Scientist: The surface to cover on this Hyphomicrobiales gas vesicle protein is a long, largely hydrophobic stretch of helices, edged with arginines. The binder is an 80-residue, three-helix minibinder.

The target sequence: MSEDLKWLIGTALGLSTFFGGALLTAFRSLSSSIKDGDERLAESVKAGDDQLHERINRVRDEYVRRVDYDDSIKQLRESVKELRDETREGTKETNKRLDQVLAALARDRKSG

The starting binder: SNEEELWYEVIEIGADLIEDLLDVAEEAAKTGDVEAAKKAYKEIGKKYAKKLEPYEDKGSVAPFVREFIRPLRALIRELS

A model of the two together, with the target as the first chain:
Amino acid sequence: MSEDLKWLIGTALGLSTFFGGALLTAFRSLSSSIKDGDERLAESVKAGDDQLHERINRVRDEYVRRVDYDDSIKQLRESVKELRDETREGTKETNKRLDQVLAALARDRKSG
Amino acid sequence: SNEEELWYEVIEIGADLIEDLLDVAEEAAKTGDVEAAKKAYKEIGKKYAKKLEPYEDKGSVAPFVREFIRPLRALIRELS
């Protein structure tokens, strides 16, 4: 039971790390260029698919060896909170930039 | 734009998924209840696969979402 419990906690942490990395990559691509980023991002995730099982196992095994899961869980929660906060700020900043561009185009200051 | 909104929606769903996984891990560490943890992880896999399914065919998020869902389906299968 203790080994099964370690495996389950490690699997969750491994999956969280993988999903966190994928989401962070998606956010960075969105911030730089939506069109170009989505093709490269899809290819990055697809390439990782062949090694998905192995990556999750390696991360899980690392967490299973750890003594203090509480710190790892805490760090992941904070990372997700930061990602969520940055995503929401990015939405606001993107809308603000779009308004500025539309205003400039209306005044004919930036044609194209 | 519509594409940016789709990406933000997917990222929010993914963030929710991670928080739910961490909630189960934290509860499992506190209680030691392996069967409850397995059941909760299986339900999380079902929940988020279903939430993400509409995005598998939408715009630029589609290729990413199709690959993102694969580990969720694997999780359900592993714990079944």

Colleague: All structures and binding effects here are computed, so however reasonable they look, none is a measurement.

Scientist: Each design alters the best binder so far, the parent sequence. What does I18H/A28W do? In helix 1, I18 touches target S16, F19 and V80, and A28 touches target I9.

Colleague: It is predicted to bind far worse. No reliable complex emerges, so contacts cannot tell us which change is responsible.

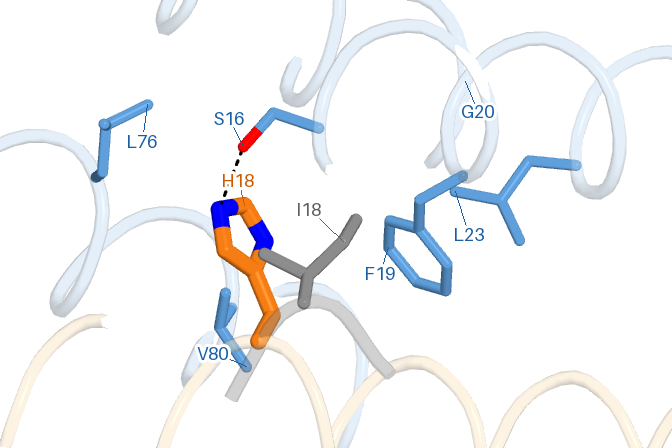
I18H is shown near target S16, F19 and V80, with the old side chain gray, the new one orange and target residues blue. These views use one predicted model apiece and draw its polar contacts as dashes; the text counts only contacts that most of the models share.

Scientist: And Y8W, where the helix 1 tyrosine rests against target L30, T87, G90 and T91?

Colleague: The calculation disfavors it. Tryptophan meets target F27, L30 and T87, but binder I11 loses target F27, L83 and T87. The larger ring probably crowds its neighbor.

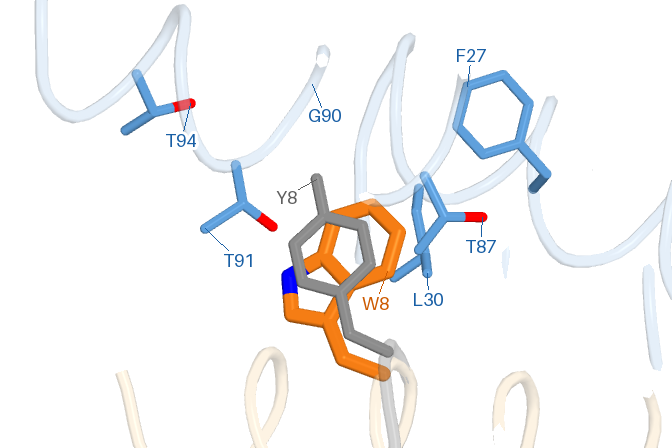
Y8W is shown beside target F27, L30 and T87.

Scientist: What about A28I/G32I? A28 touches target I9, and the loop glycine grazes target L5.

Colleague: The pair is predicted to weaken binding. Both isoleucines reach target L5, and I28 also touches target L8 and I9, so the added contacts don't explain the result.

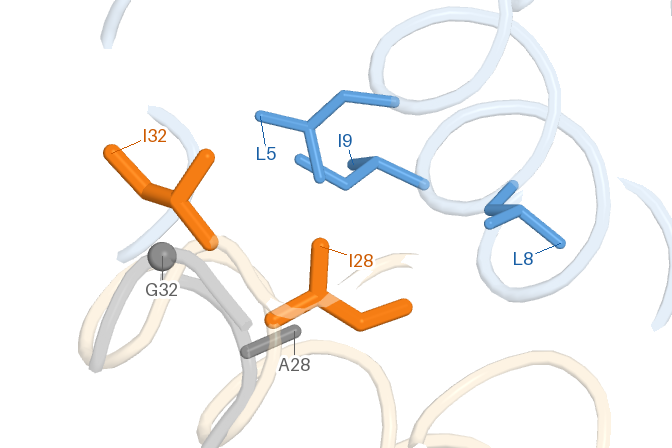
A28I/G32I is shown with target L5, L8 and I9.

Scientist: L21Y/E26H replaces two helix 1 residues, one against target F19 and one salt-bridged to target R77. How does it fare?

Colleague: It is expected to be a weaker binder. Tyrosine only brushes target A12, and histidine hardly reaches target I73 and R77. Losing either the packing or the charge pair could be responsible.

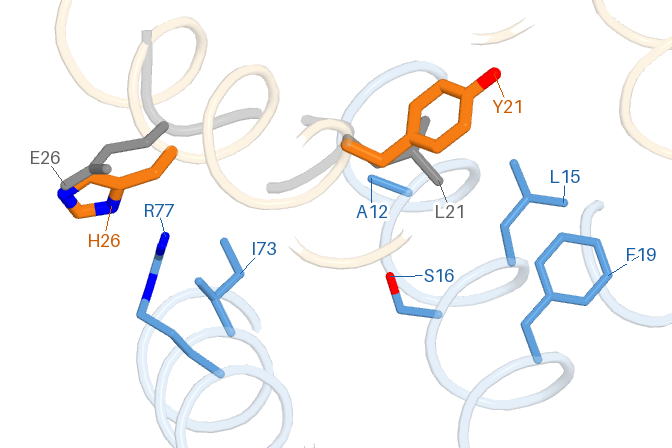
L21Y/E26H is shown with target A12, F19, I73 and R77.

Scientist: And E4D/E67L? E4 skims target L30, I34 and T94. In helix 3, E67 touches target V45 and K46, near the like-charged D49.

Colleague: Predicted binding is about the same. Binder D4 meets target L30 and L67 meets target F18 and L52, but binder Y41 loses its hydrogen bond to target L8's backbone. Gains and losses may cancel, and the parent sequence stays.

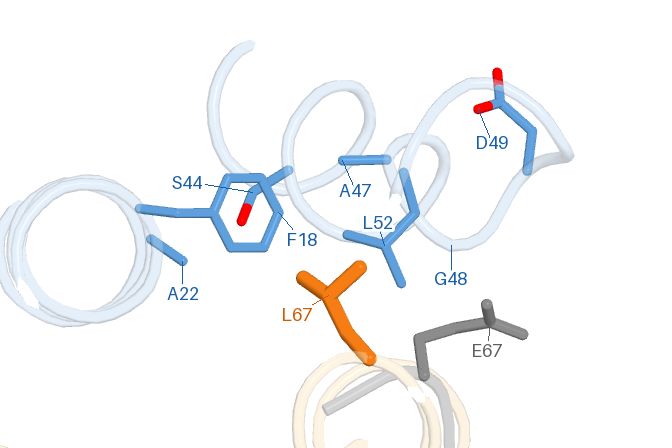
E67L is shown near target F18, D49 and L52.

Scientist: What of L75F, whose helix 3 leucine touches target L15?

Colleague: It is predicted to bind better and becomes the parent sequence. Phenylalanine keeps that contact and adds target W7 and T11, suggesting that the broader ring covers surface leucine leaves open.

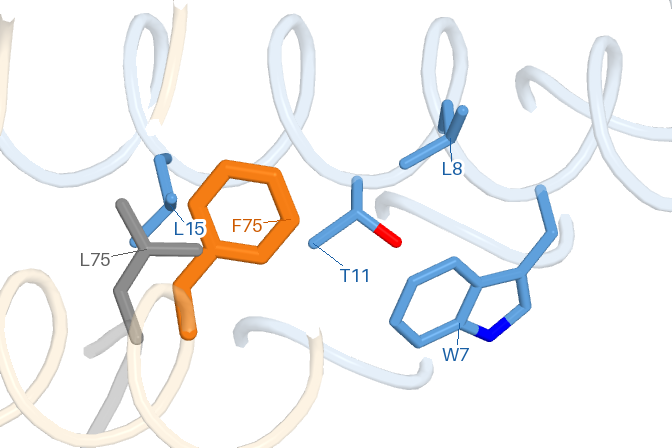
L75F is shown with target W7, T11 and L15.

Scientist: R70F changes the helix 3 arginine paired with target D49. What follows?

Colleague: It is predicted to weaken binding. The ring lies against target D49 but cannot complement its charge, so the lost salt bridge is the likely cost.

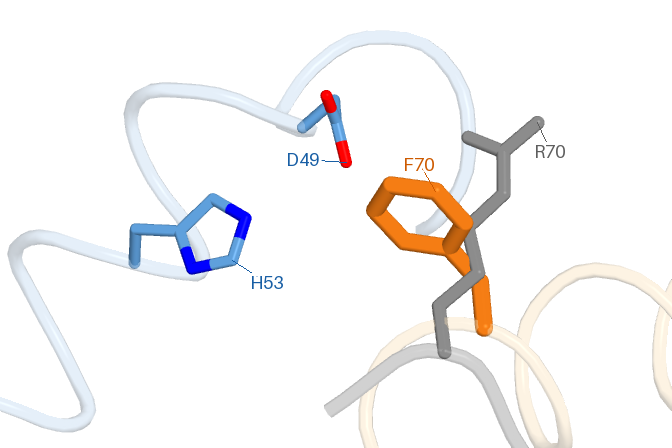
R70F is shown beside target D49 and H53.

Scientist: And Y8L/A29L? Y8 now touches target F27, L30, T87, G90 and T91, while A29, further along helix 1, scarcely reaches target M1 and I9.

Colleague: The calculation has no real preference, so neither is kept. Binder L8 retains only target L30, while L29 engages target M1, I9 and Y69, perhaps compensating.

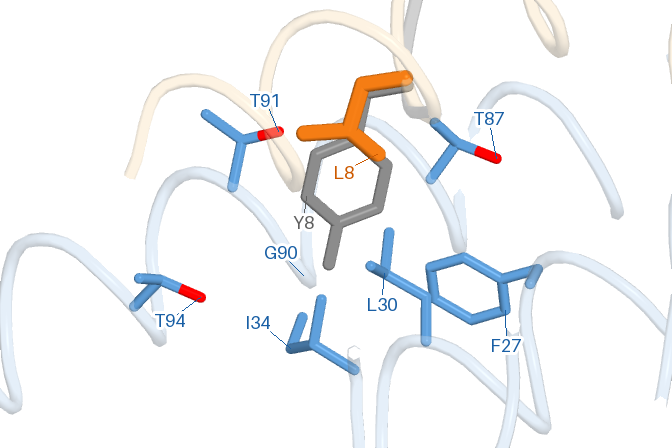
Y8L is shown among target F27, L30 and T87.

Scientist: How about A29Q/Y41L, changing that same alanine and the helix 2 tyrosine against target L8 and A12?

Colleague: The calculation favors it, and both changes carry forward. Glutamine touches target M1 and Y69 and hydrogen-bonds to target D70 and the Y69 backbone, while leucine keeps tyrosine's partners. The polar bonds plausibly help, though neither change is tested alone.

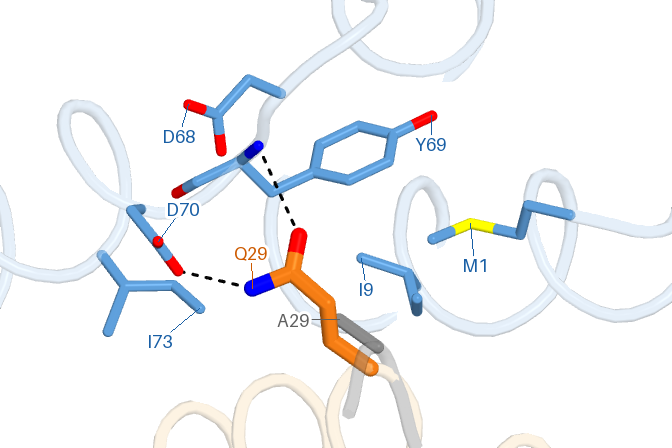
A29Q is shown with target M1, Y69 and D70.

Scientist: What happens with E12D/I18S? In helix 1, E12 pairs with target R84 and R88, and I18 sits against target S16, F19 and V80.

Colleague: This design is predicted to bind worse. Aspartate keeps only the bridge to target R84, and serine loses target F19. Both side chains may be too short, but their effects cannot be separated.

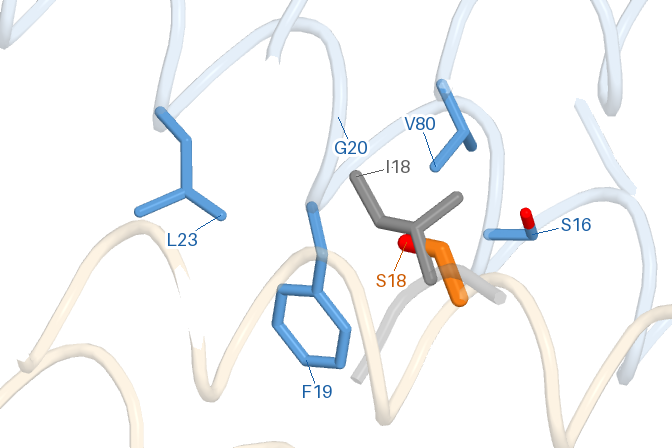
I18S is shown near target S16, F19 and V80.

Scientist: And K38W, where the helix 2 lysine leans on target L8?

Colleague: Expected binding hardly moves, so lysine stays. Tryptophan adds target W7 and T11, but binder A25 and A28 lose target L13 and I9, possibly offsetting that gain.

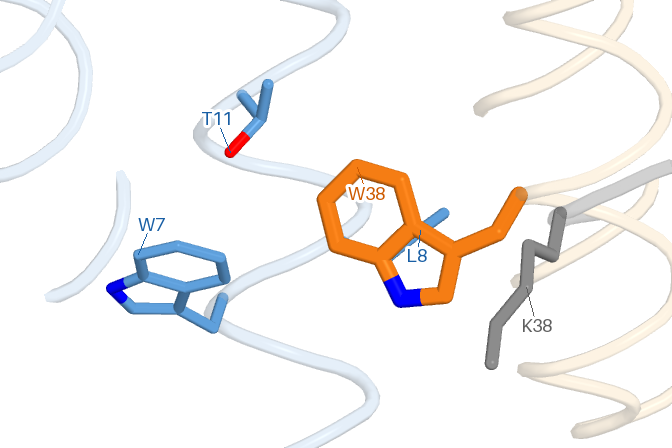
K38W is shown beside target W7, L8 and T11.

Scientist: Binder L21 now touches target L15. What does L21I do?

Colleague: It is predicted to bind about equally and is not adopted. Isoleucine meets target A12 and F19 instead, suggesting that either aliphatic shape suits this patch.

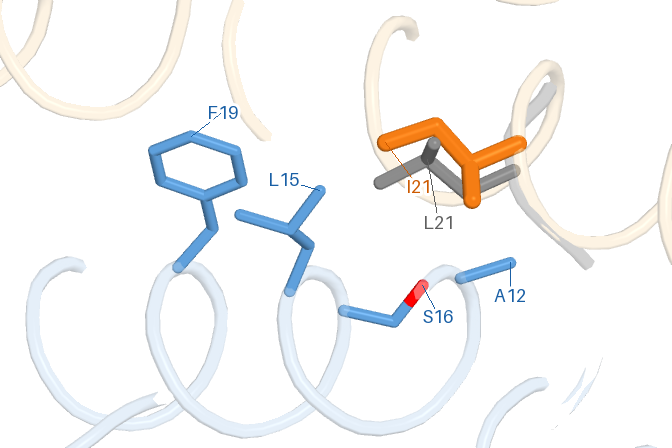
L21I is shown with target A12, L15 and F19.

Scientist: And V34L, at the helix 2 valine against target D4, L5 and L8?

Colleague: Predicted binding is essentially unchanged, and valine stays. Leucine has the same partners, so its extra carbon apparently adds little.

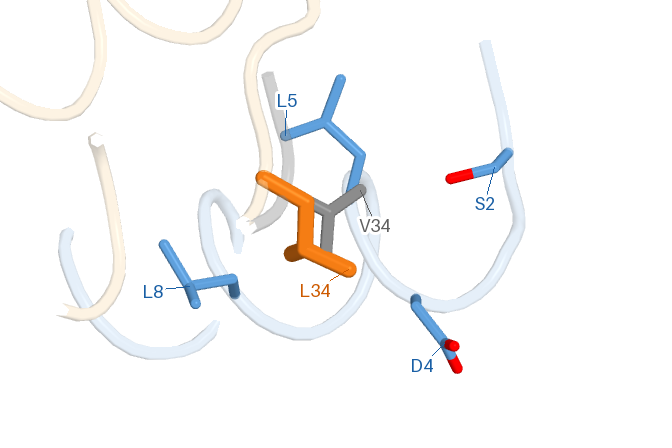
V34L is shown near target D4, L5 and L8.

Scientist: What about E78N? That helix 3 glutamate just brushes target W7 and H53.

Colleague: The calculation is indifferent, leaving the parent sequence in place. Asparagine only grazes target H53, so probably neither residue contributes much here.

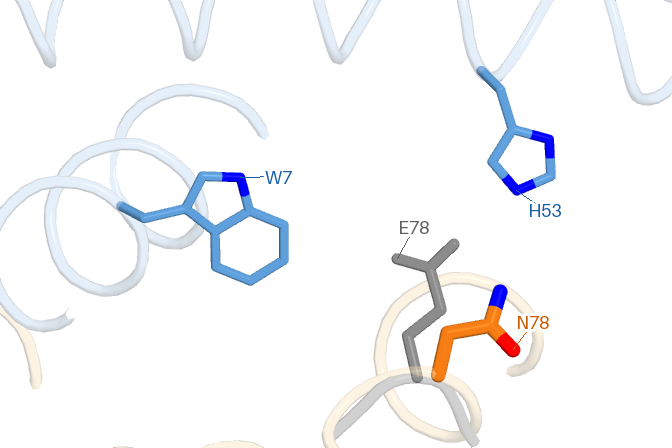
E78N is shown with target W7 and H53.

Scientist: Y8M removes the ring lying on target F27, L30, T87, G90 and T91. With what effect?

Colleague: It is expected to bind about as well, and is not kept. Methionine retains only target T87, suggesting that tyrosine's broad contact is dispensable.

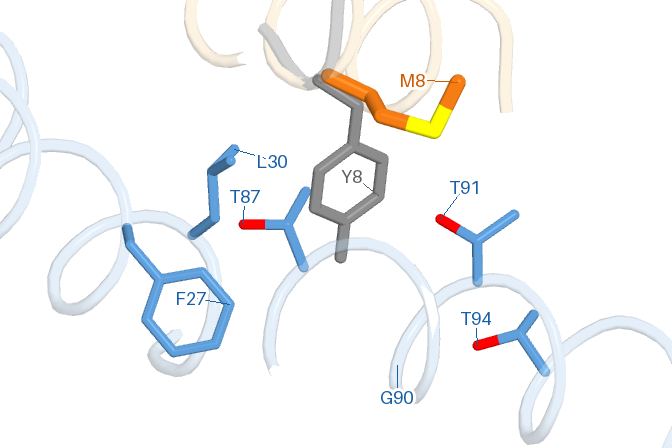
Y8M is shown beside target F27, L30 and T87.

Scientist: And A15L/E67L? In helix 1, A15 falls just short of target L23, V80 and R84. E67 still touches target V45 and K46, near D49.

Colleague: The pair is predicted to strengthen binding and joins the parent sequence. Binder L15 nestles among target L23, V80, L83 and R84, while L67 reaches target F18 and L52 and removes a like charge. E67L made little difference alongside E4D, so filling the gap at 15 may matter more, but neither change is isolated.

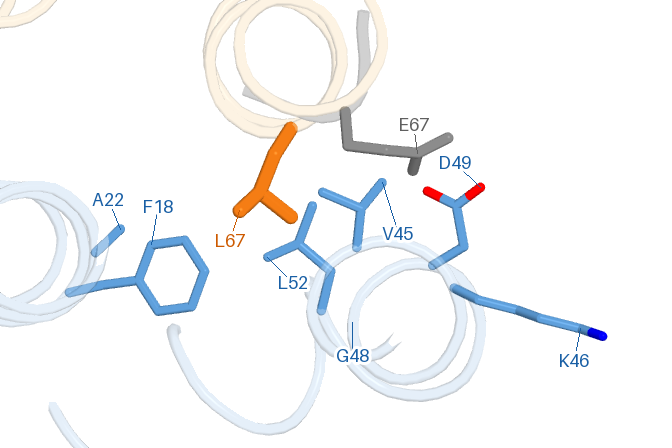
E67L is shown among target F18, V45, D49 and L52.

Scientist: What does V34P do to the site where valine meets target D4, L5 and L8?

Colleague: It is expected to be a stronger binder and is carried forward. Proline touches only target L5, while binder E19 switches its salt bridge from target R84 to R77. The contacts offer no clear explanation, though proline may steady the start of helix 2.

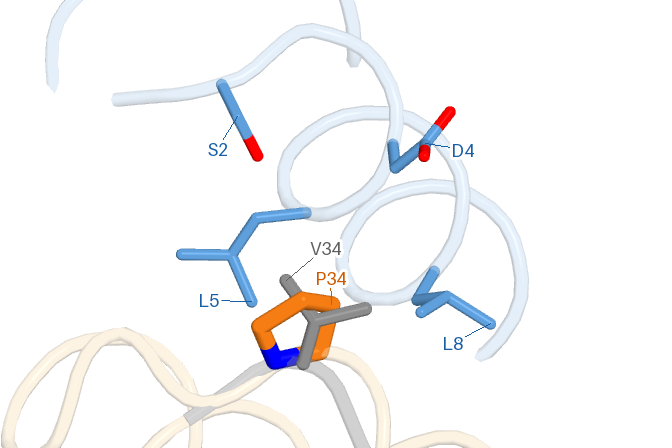
V34P is shown with target D4, L5 and L8.

Scientist: And Y8F/L21K? Y8 touches target F27, L30 and T87, and L21 touches target L15 and F19.

Colleague: The calculation strongly disfavors it and gives no trustworthy bound arrangement. Since position 8 tolerates methionine, I suspect the lysine's charge in a hydrophobic patch, although Y8F could contribute.

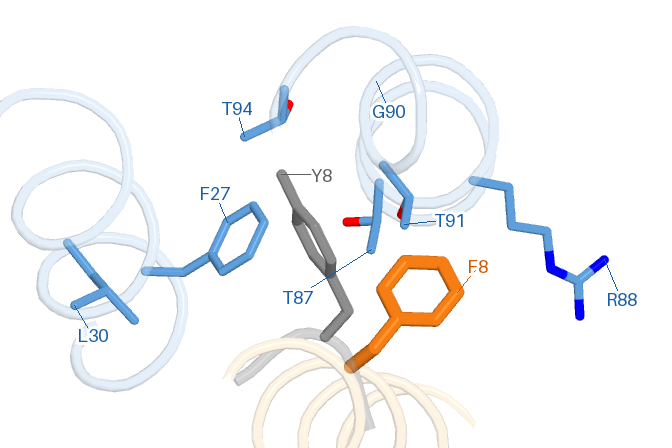
Y8F is shown near target F27, L30 and T87.

Scientist: What about E19S, whose helix 1 glutamate pairs with target R77 and touches target V80?

Colleague: Predicted binding stays about level, so glutamate remains. Serine hydrogen-bonds to target R84, which may make up for the lost bridge.

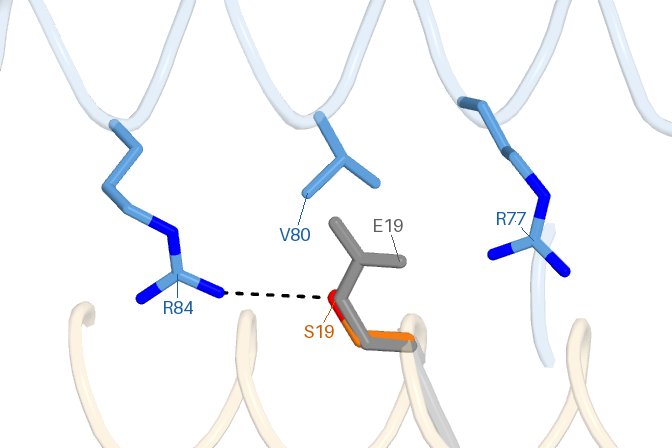
E19S is shown beside target R77, V80 and R84.

Scientist: Which design comes out best overall?

Colleague: The one carrying A15L/A29Q/V34P/Y41L/E67L/L75F. It is predicted to bind far better than the starting binder, with a confidently modelled interface.

Its sequence: SNEEELWYEVIEIGLDLIEDLLDVAEEAQKTGDPEAAKKALKEIGKKYAKKLEPYEDKGSVAPFVRLFIRPLRAFIRELS

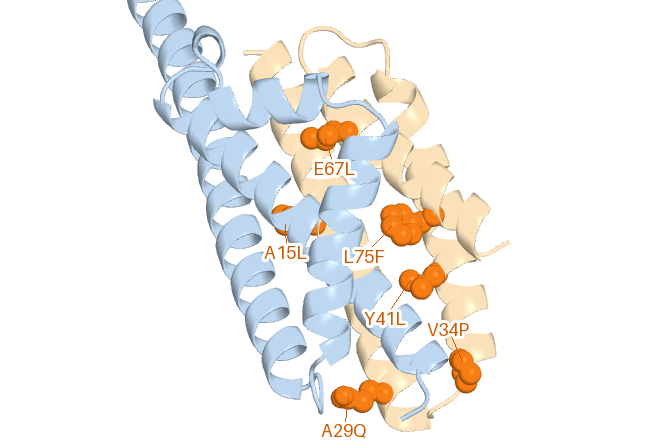
The final complex is shown with the target pale blue, the binder pale orange and the changed side chains as orange spheres.

Scientist: So what does this target want from a binder?

Colleague: The predictions favor a hydrophobic center, with binder I18, L21, F68 and L72 around target F19, and an aromatic ring at binder 75 by target T11 and L15. They also favor leucines at binder 15 and 67 together, reaching target L23, V80, F18 and L52.

Around that center, they favor complementary polar groups: binder R70 against target D49, acidic helix 1 residues facing target R77, R84 and R88, and binder Q29, introduced with Y41L, beside target Y69 and D70. Proline is preferred at binder 34.

They disfavor tryptophan at binder 8 and phenylalanine at 70. The paired changes also caution against polar residues at binder 18, lysine or tyrosine at 21, and extra bulk at 28 and 32, even where it adds contacts.